User: The target is the flagellar protein FliT from Escherichia coli O9:H4: MNNAPHLYFAWQQLVEKSQLMLRLATEEQWDELIASEMAYVNAVQEIAHLTEEVAPSTTMQEQLRPMLRLILDNESKVKQLLQIRMDELAKLVGQSSVQKSVLSAYGDQGGFVLAPQDNLF

The starting binder is an antibody Fv: VH: QVQLVQSGAEVKKPGSSVKVSCKASGGTSNFVVISWVRQAPGQGLEYLGEVVPSFDYANYNKKFKGRVTITADKSTSTAYMELSSLRSEDTAVYYCARGIFEIGVPAGPFQYWGQGTMVTVSS VL: DVVMTQSPLSLPVTLGQPASISCRSSQSLLYLSGENGLNWFQQRPGQSPRRLIYKASDRASGVPDRFSGSGSGTDFTLKISRVEAEDVGVYYCMQTYQRTLTFGQGTKLEIK

Co-folded model of the target and the binder:
């Protein structure tokens, strides 16, 4: 079964989702970022399933390399922006319970790029 | 099961380069990562960078930008780390390590370690 | 870069007694999946490091069950329930959350 077009499309979708998440984090649209994470996780899982069935060819690997680099760069930037936000909120929570509620909401979301679970202790 | 065998110890002069090899045997996976770590005498571990051979994709610790090149030869199952413009503080044991590469949730490299390669930089 | 801080840096322990090593990160290592990008390594004298724990609490293959990892977010602990003579060495935590991988300073475990 040839799944090369399906795999390439799945990678394209992951790139687009990673770009959306970076834009949302940059614009400080935190609620929208949280809402978008499940779609990102599902896209990663689809690629894992497709790749487990058939390893990509050498030609496909070369085509996917720039996409992989862009995705990993976007993930790193989103993680940094989110951590800066959480550090700012943590400093304020030494004086208020409001941040604890926000950090708990972030911690309840699944995925790789959102707020840590239970980071308020 | 997976074994990583590194090239032998080297003595180098300041300003020169060294290239350490890491040959893997055993194990099968579509997405491996080969990482490089060094340890100066009596010191802790320091990450240099990694390569994902399936994508010919390398990532480097920015501390070493411009001095480290990490590559892989898929036909021989061998990864290479080259460090240029050597200084005395580059004297260390250099390790390679192998793990599984994952997107989104790094499972962590370093499942298997090479025996280490001592690189001594002296005038 | 993510800073990993271990405590204590030197740990003398009596044979047969428990040992505990703390690792704190400058940022959370918890993925929303519930997994943590935190690993523990053991380096015996004169040997290469070996992985003991990955994902904060999962034991690597061949690691005795007297080693356990716990913690989440920024605070992590490696425990040895009963220290044996072969446990002498340096223990490192390492994060795999941010792309530049970073290690703690190491904790030297000695038998007193």
């Amino acid at each position: 079964m040839n799944n090369a077009p399906h795999l390439y499309f799945a990678w394209q979708q992951l790139v687009e989702k990673s770009q959306l998440m970076l834009r949302l984090a940059t614009e400080e649209q935190w609620d929208e970022l949280i809402a978008s994470e499940m779609a990102y996780v599902n896209a990663v899982q689809e690629i894992a399933h497709l790749t487990e069935e058939v390893a990509p060819s050498t030609t496909m690997q070369e085509q996917l390399r720039p996409m992989l680099r862009l995705i990993l760069d976007n993930e790193s930037k989103v993680k940094q922006l989110l951590q800066i936000r959480m550090d700012e909120l943590a400093k304020l929570v030494g004086q208020s319970s409001v941040q604890k509620s926000v950090l708990s909401a972030y911690g309840d979301q699944g995925g790789f790029v959102l707020a840590p679970q239970d980071n308020l202790f | 099961q997976v074994q990583l065998v590194q090239s032998g110890a080297e003595v180098k002069k300041p300003g020169s380069s060294v290239k350490v090899s890491c040959k893997a045997s055993g194990g099968t996976s579509n997405f491996v990562v080969i990482s490089w770590v060094r340890q100066a005498p009596g010191q802790g571990l320091e990450y240099l960078g990694e390569v994902v051979p399936s994508f010919d994709y390398a990532n480097y610790n920015k501390k070493f930008k411009g001095r480290v090149t990490i590559t892989a030869d898929k036909s021989t199952s061998t990864a290479y780390m080259e460090l240029s413009s050597l200084r005395s503080e580059d004297t260390a044991v250099y390790y390679c390590a192998r793990g599984i590469f994952e997107i989104g949730v790094p499972a962590g490299p370093f499942q298997y370690w090479g025996q280490g390669t001592m690189v001594t930089v002296s005038s | 870069d993510v800073v990993m801080t271990q405590s204590p840096l030197s740990l003398p322990v009596t044979l047969g007694q428990p040992a505990s090593i703390s690792c704190r990160s400058s940022q959370s290592l918890l993925y929303l999946s519930g997994e943590n990008g935190l690993n523990w390594f053991q380096q015996r004298p004169g040997q290469s490091p070996r992985r003991l724990i990955y994902k904060a609490s999962d034991r690597a293959s061949g690691v005795p069950d007297r080693f356990s990892g716990s913690g989440s977010g920024t605070d992590f602990t490696l425990k040895i329930s009963r220290v044996e003579a072969e446990d002498v060495g340096v223990y490192y935590c390492m994060q795999t959350y941010q792309r530049t991988l970073t290690f703690g300073q190491g904790t030297k475990l000695e038998i007193k």

Where do they meet?

Advisor: Mostly along FliT's helices. The heavy chain (HC) covers a hydrophobic patch that includes target Trp11, Val44, Leu64, Leu68 and Leu72, while the light chain (LC) reaches target Glu37, Lys79 and Gln83. Numbering is sequential along each chain, and residues without an HC or LC label belong to FliT. Every structure and binding outcome here comes from computation, not experiment.

User: How would you describe the impact of HC I103N on binding?

Advisor: Strongly negative, most likely. HC Ile103 in CDR-H3 rests against Trp11, Val44 and Leu68, and with asparagine the antibody has no reliable modelled placement. A polar amide probably pays to shed its water here and gains little from such nonpolar neighbours.

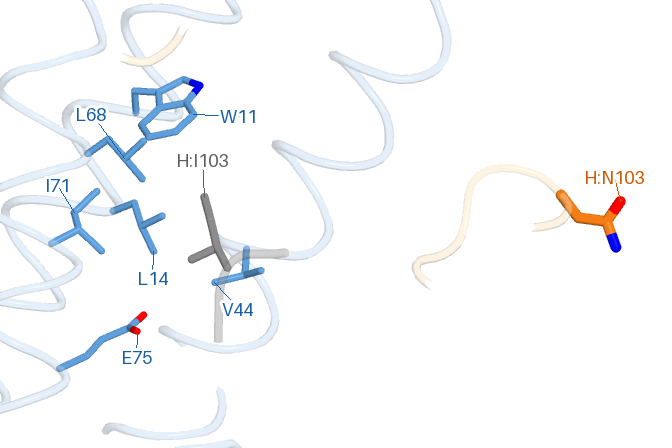
HC I103N overlaid on the parent pose, with the old side chain gray, the new one orange and target residues, including Trp11, Val44 and Leu68, blue. Throughout, dashed lines are the polar contacts of just the one model drawn; the text goes by what most predictions agree on, which may be fewer bonds.

User: In which direction do HC S54L and HC A58T together push binding?

Advisor: Upward, by prediction, so both enter the parent sequence. In CDR-H2, HC Ser54 only grazes Gln61, whereas leucine lies against both Pro56 and Gln61. HC position 58 has no lasting contact either way. The pose shifts: HC Phe31 gains Ile47, HC Tyr57 gains Leu68 and LC Gln27 hydrogen-bonds to Gln83, while HC Phe55 stops packing against Arg65. Leucine's larger nonpolar surface may help, but neither mutation is tested alone.

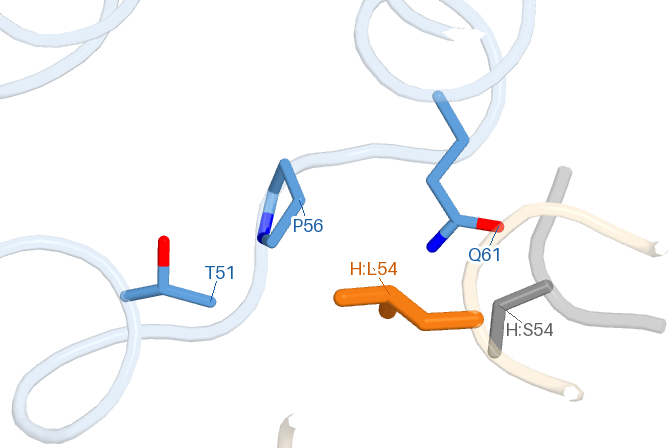
HC S54L with target Thr51, Pro56 and Gln61.

User: Does LC R99Y make the association less stable?

Advisor: No, predicted stability is about the same, and the parent sequence stands. LC Arg99 in CDR-L3 only brushes Leu72, Asp73 and Ser76 in this pose, so there may be little to lose. Tyrosine finds no regular partner, and the pose shifts, giving up the new Ile47 contact and Gln83 hydrogen bond.

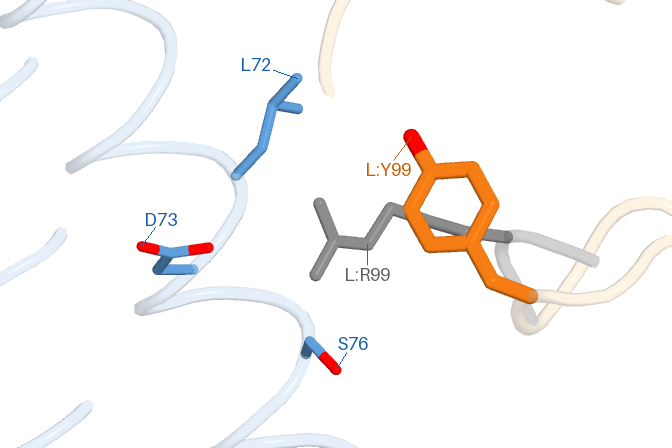
LC R99Y with target Leu72, Asp73 and Ser76.

User: Would LC L101Y make the binder better?

Advisor: Probably, yes, and this variant becomes the parent sequence. Neither side chain at this CDR-L3 position consistently touches FliT. The pose shifts and brings LC Arg99 near the likewise positive Lys79, which hardly explains a gain. An indirect effect on how the loops sit is possible.

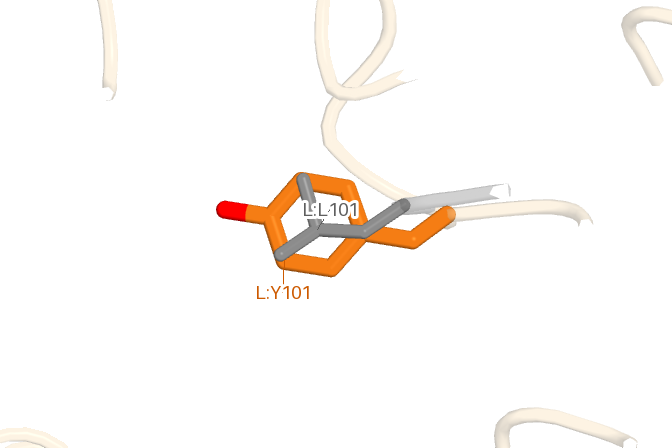
LC L101Y, with no target residue close enough to draw.

User: How would you characterise the impact of HC E102Y on the bound state?

Advisor: The modelled bound state is destabilised, so glutamate stays. Neither residue at this CDR-H3 position holds a target contact. LC Arg99 is no longer close to Lys79, but the contacts leave the loss unexplained.

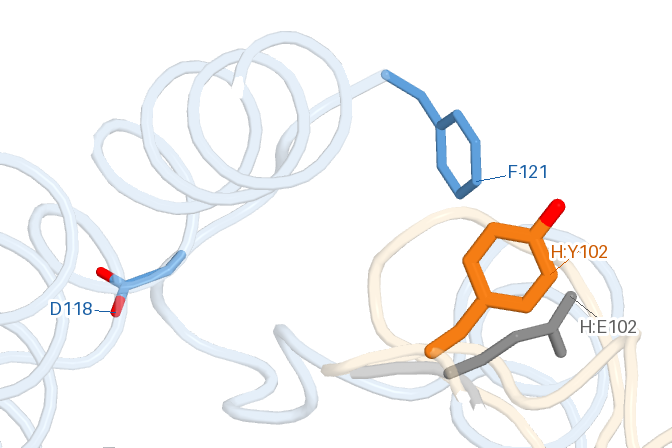
HC E102Y with target Asp118 and Phe121.

User: What impact does HC F101W have on binding?

Advisor: A negative one, most likely. HC Phe101 in CDR-H3 sits against Leu68 and Leu72. Tryptophan reaches the same leucines, but the pose shifts, suggesting that the larger ring has to be accommodated without bringing any new partner. Phenylalanine is kept.

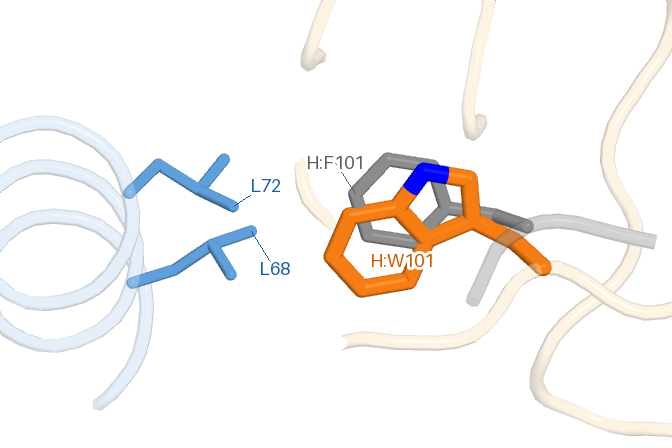
HC F101W with target Leu68 and Leu72.

User: Which way do HC D56E and LC E35N push binding?

Advisor: Nowhere; predicted binding stays put, and neither is carried forward. HC Asp56 in CDR-H2 scarcely reaches Arg65, while the longer glutamate lies against it and forms a salt bridge. LC position 35 in CDR-L1 has no persistent contact before or after. The bridge may barely repay its cost in lost hydration, or the mutations may offset each other.

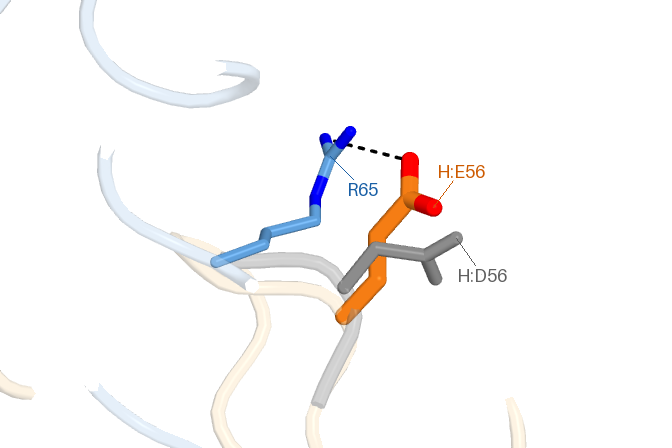
HC D56E with target Arg65.

User: Does HC V105P make the complex less stable?

Advisor: No, computed stability is about the same. Neither valine nor proline engages FliT steadily here, and CDR-H3 appears to tolerate the more constrained backbone. The parent sequence keeps valine.

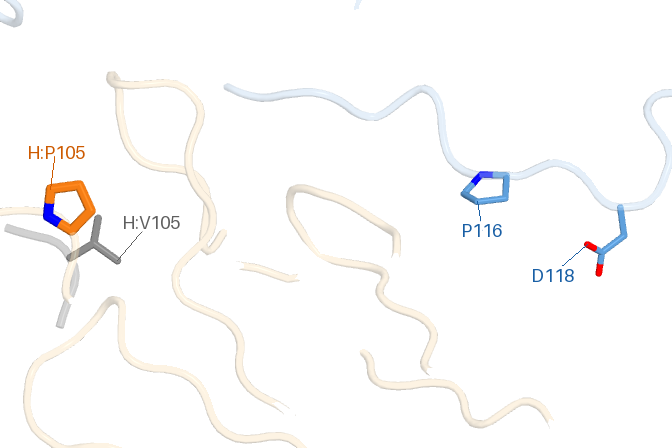
HC V105P with target Pro116 and Asp118.

User: Would HC I103V improve the binder?

Advisor: Probably not; it looks unchanged, so isoleucine stays. The shorter valine keeps Val44 and exchanges Trp11 and Leu68 for Tyr40. Set beside the asparagine variant, this suggests that nonpolar character matters more here than the exact partners.

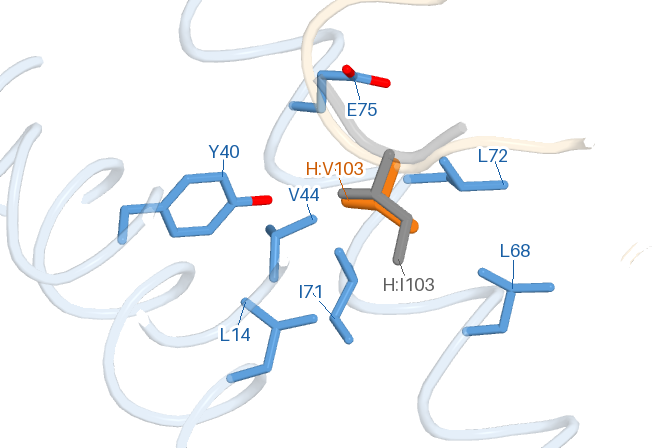
HC I103V with target residues including Tyr40, Val44 and Leu68.

User: What does LC R99L do to the bound state?

Advisor: It is predicted to destabilise it. In the current parent sequence, LC Arg99 forms a salt bridge with Glu75 despite lying near Lys79. Leucine has no lasting contact, and a new backbone hydrogen bond from HC Gly104 to Glu75 apparently fails to compensate. Arginine lacks that bridge in the earlier parent, which may be why tyrosine is tolerated there.

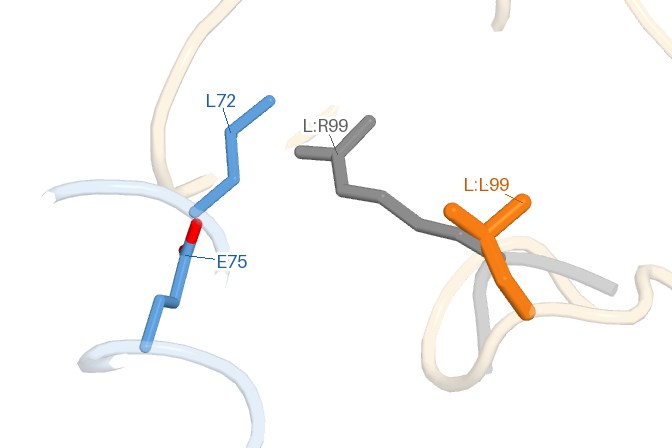
LC R99L with target Leu72 and Glu75.

User: How would you describe the impact of LC R99K?

Advisor: Negative, most likely, so arginine remains. Lysine keeps the charge but loses the Glu75 salt bridge and settles on no other partner. HC Gly104 again bonds to Glu75, while HC Asn30 loses its hydrogen bond to the Thr51 backbone. Arginine's reach and broad guanidinium group seem to matter beyond charge alone.

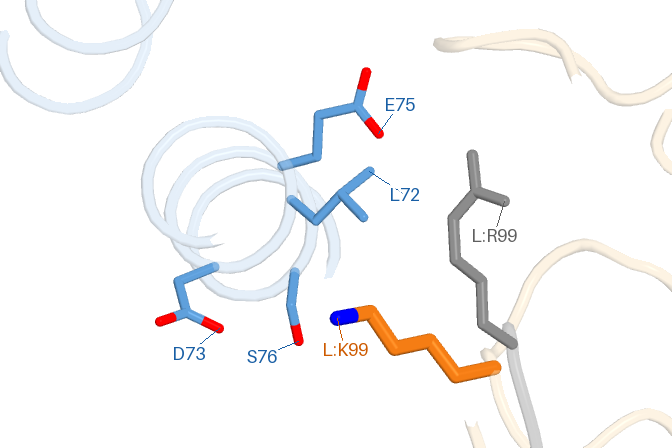
LC R99K with target Leu72, Asp73, Glu75 and Ser76.

User: In which direction do HC N30W and LC Y97N move binding?

Advisor: Downward, by prediction, and neither is kept. HC Asn30 in CDR-H1 bonds to the Thr51 backbone and rests against Ala55, whereas tryptophan merely skims Glu52. In CDR-L3, LC Asn97 retains the backbone hydrogen bond to Lys79 but loses tyrosine's packing there. The shifted pose adds backbone hydrogen bonds from HC Gly104 to Glu75 and LC Ser28 to Gln83, and breaks the bond from LC Tyr31 to Lys79. Both mutated sites lose contacts, so either could be responsible.

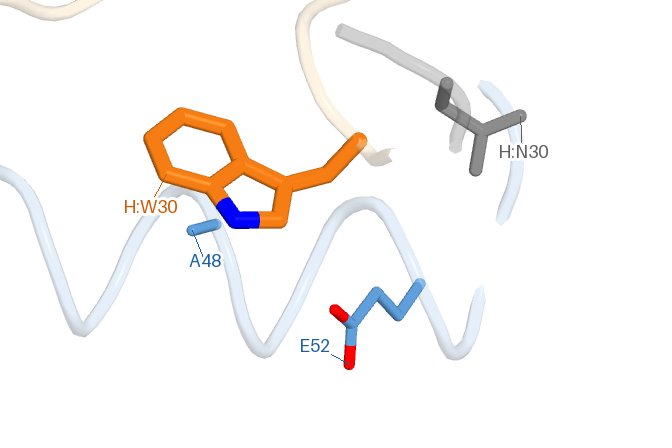
HC N30W with target Ala48 and Glu52, the parent overlaid on the variant's pose.

User: Does LC Y97Q make the association less stable?

Advisor: No, it is expected to be about as stable, and the parent sequence is unchanged. Glutamine preserves both the backbone hydrogen bond and the packing with Lys79, so a ring seems dispensable. As the pose shifts, HC Ser29 and HC Asn30 gain hydrogen bonds to Glu52, HC Ile103 trades Trp11 and Leu68 for Ile71, and LC Tyr31 loses its bond to Lys79.

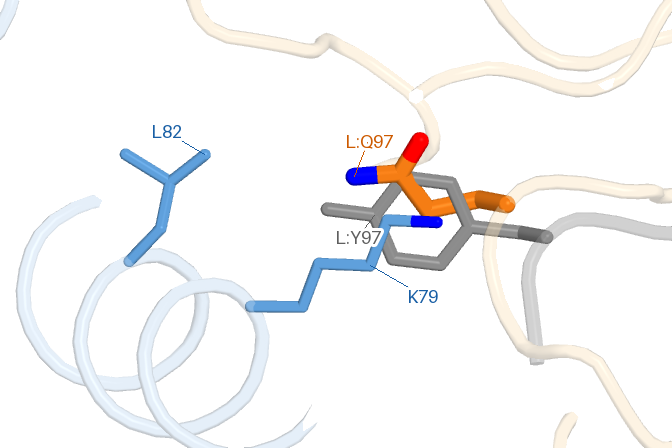
LC Y97Q with target Lys79 and Leu82.

User: Would LC Y31F make the binder better?

Advisor: Probably, yes, and it joins the parent sequence. Removing the hydroxyl from this CDR-L1 residue ends its hydrogen bond to Lys79, but the ring still lies against that lysine. The pose shifts: HC Ser29 and the HC Asn30 backbone bond to Glu52, HC Val105 meets Val41, and HC Ile103 leaves Trp11 and Leu68. The benefit may come from this overall fit, since LC Y97Q gains the same Glu52 bonds without improving.

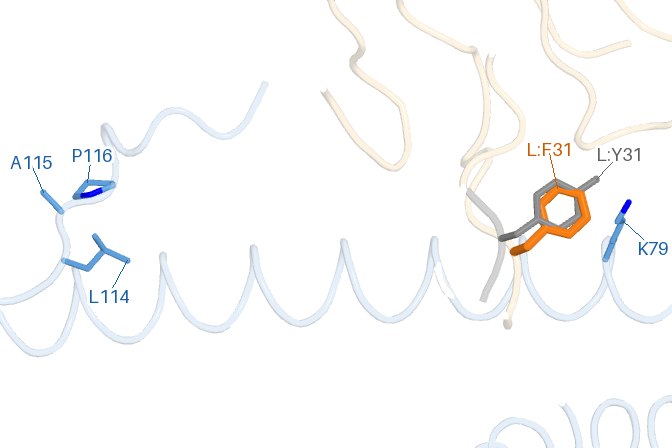
LC Y31F with target Lys79, Leu114, Ala115 and Pro116.

User: How would you characterise the impact of HC F55D with LC Q98W on the bound state?

Advisor: The computed bound state is severely destabilised, so both are dropped. HC Phe55 in CDR-H2 nestles among Trp11, Leu64 and Leu68, its backbone bonded to Arg65, while LC Gln98 in CDR-L3 hardly reaches Lys79. The variant cannot be placed on FliT with confidence. Putting a carboxylate into that hydrophobic patch is a plausible cause, though the bulky tryptophan may contribute too.

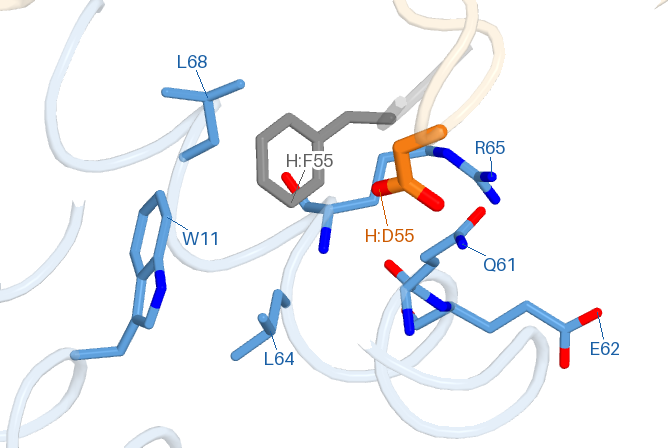
HC F55D overlaid on the parent pose, with target residues including Trp11, Leu64, Arg65 and Leu68.

User: What impact does LC L32Q have on binding?

Advisor: A strongly negative one, most likely. LC Leu32 in CDR-L1 fits against Leu33, Glu37 and Leu82, and glutamine retains only Glu37. The pose shifts, and although HC Ile103 regains Leu68, the Glu52 hydrogen bonds disappear and HC Phe101 loses Leu72. Leucine appears to be a hydrophobic anchor that also helps position the heavy chain.

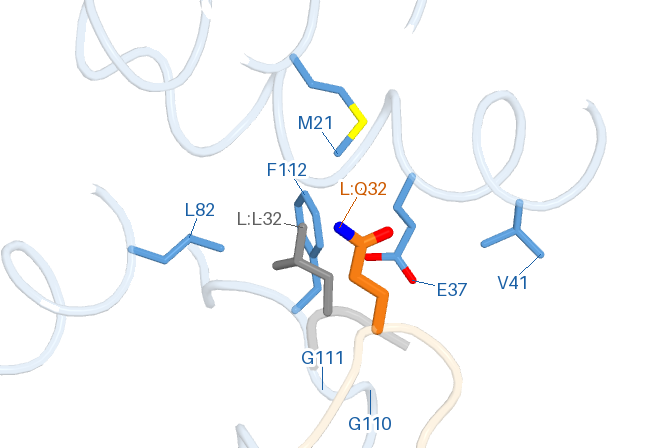
LC L32Q with target residues including Met21, Glu37, Val41 and Leu82.

User: Which variant is best overall?

Advisor: The one carrying HC S54L, HC A58T, LC L101Y and LC Y31F. It has a confidently modelled interface and is predicted to bind far better than the starting antibody.

Its sequence is: VH: QVQLVQSGAEVKKPGSSVKVSCKASGGTSNFVVISWVRQAPGQGLEYLGEVVPLFDYTNYNKKFKGRVTITADKSTSTAYMELSSLRSEDTAVYYCARGIFEIGVPAGPFQYWGQGTMVTVSS VL: DVVMTQSPLSLPVTLGQPASISCRSSQSLLFLSGENGLNWFQQRPGQSPRRLIYKASDRASGVPDRFSGSGSGTDFTLKISRVEAEDVGVYYCMQTYQRTYTFGQGTKLEIK

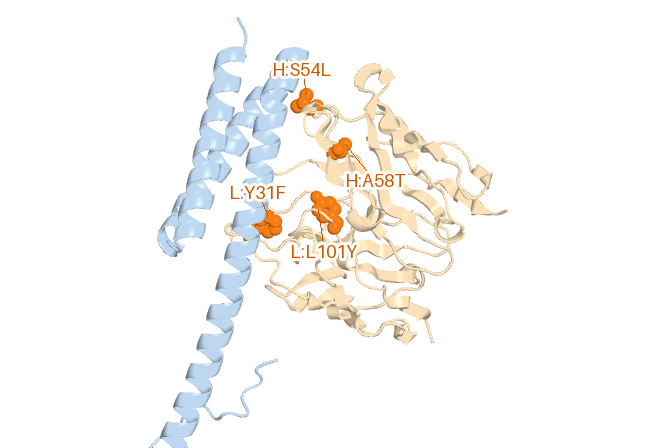
The whole final complex, with FliT pale blue, the binder pale orange and side chains that differ from the start as orange spheres.

User: What does FliT want from a binder?

Advisor: The predictions favor nonpolar side chains along its helices. HC Phe55, HC Tyr57 and HC Phe101 supply rings around Leu68 and its neighbours, isoleucine or valine at HC 103 covers Val44, and LC Leu32 reaches Leu33 and Leu82. Phenylalanine is preferred to tyrosine at LC 31, against Lys79. HC Leu54 and HC Thr58 are favored as a pair, and LC Tyr101 helps without a steady contact.

Among polar interactions, the best design pairs LC Arg99 with Glu75, HC Ser29 and HC Asn30 with the Thr51–Glu52 stretch, and the backbone of LC 97 with Lys79, where tyrosine or glutamine serves.

The predictions argue most against polar replacements at HC 103 and LC 32, and probably HC 55, though that evidence comes from a double mutation. They also disfavor tryptophan at HC 101, tyrosine at HC 102, HC N30W combined with LC Y97N, and replacing LC Arg99 once it pairs with Glu75, even with lysine.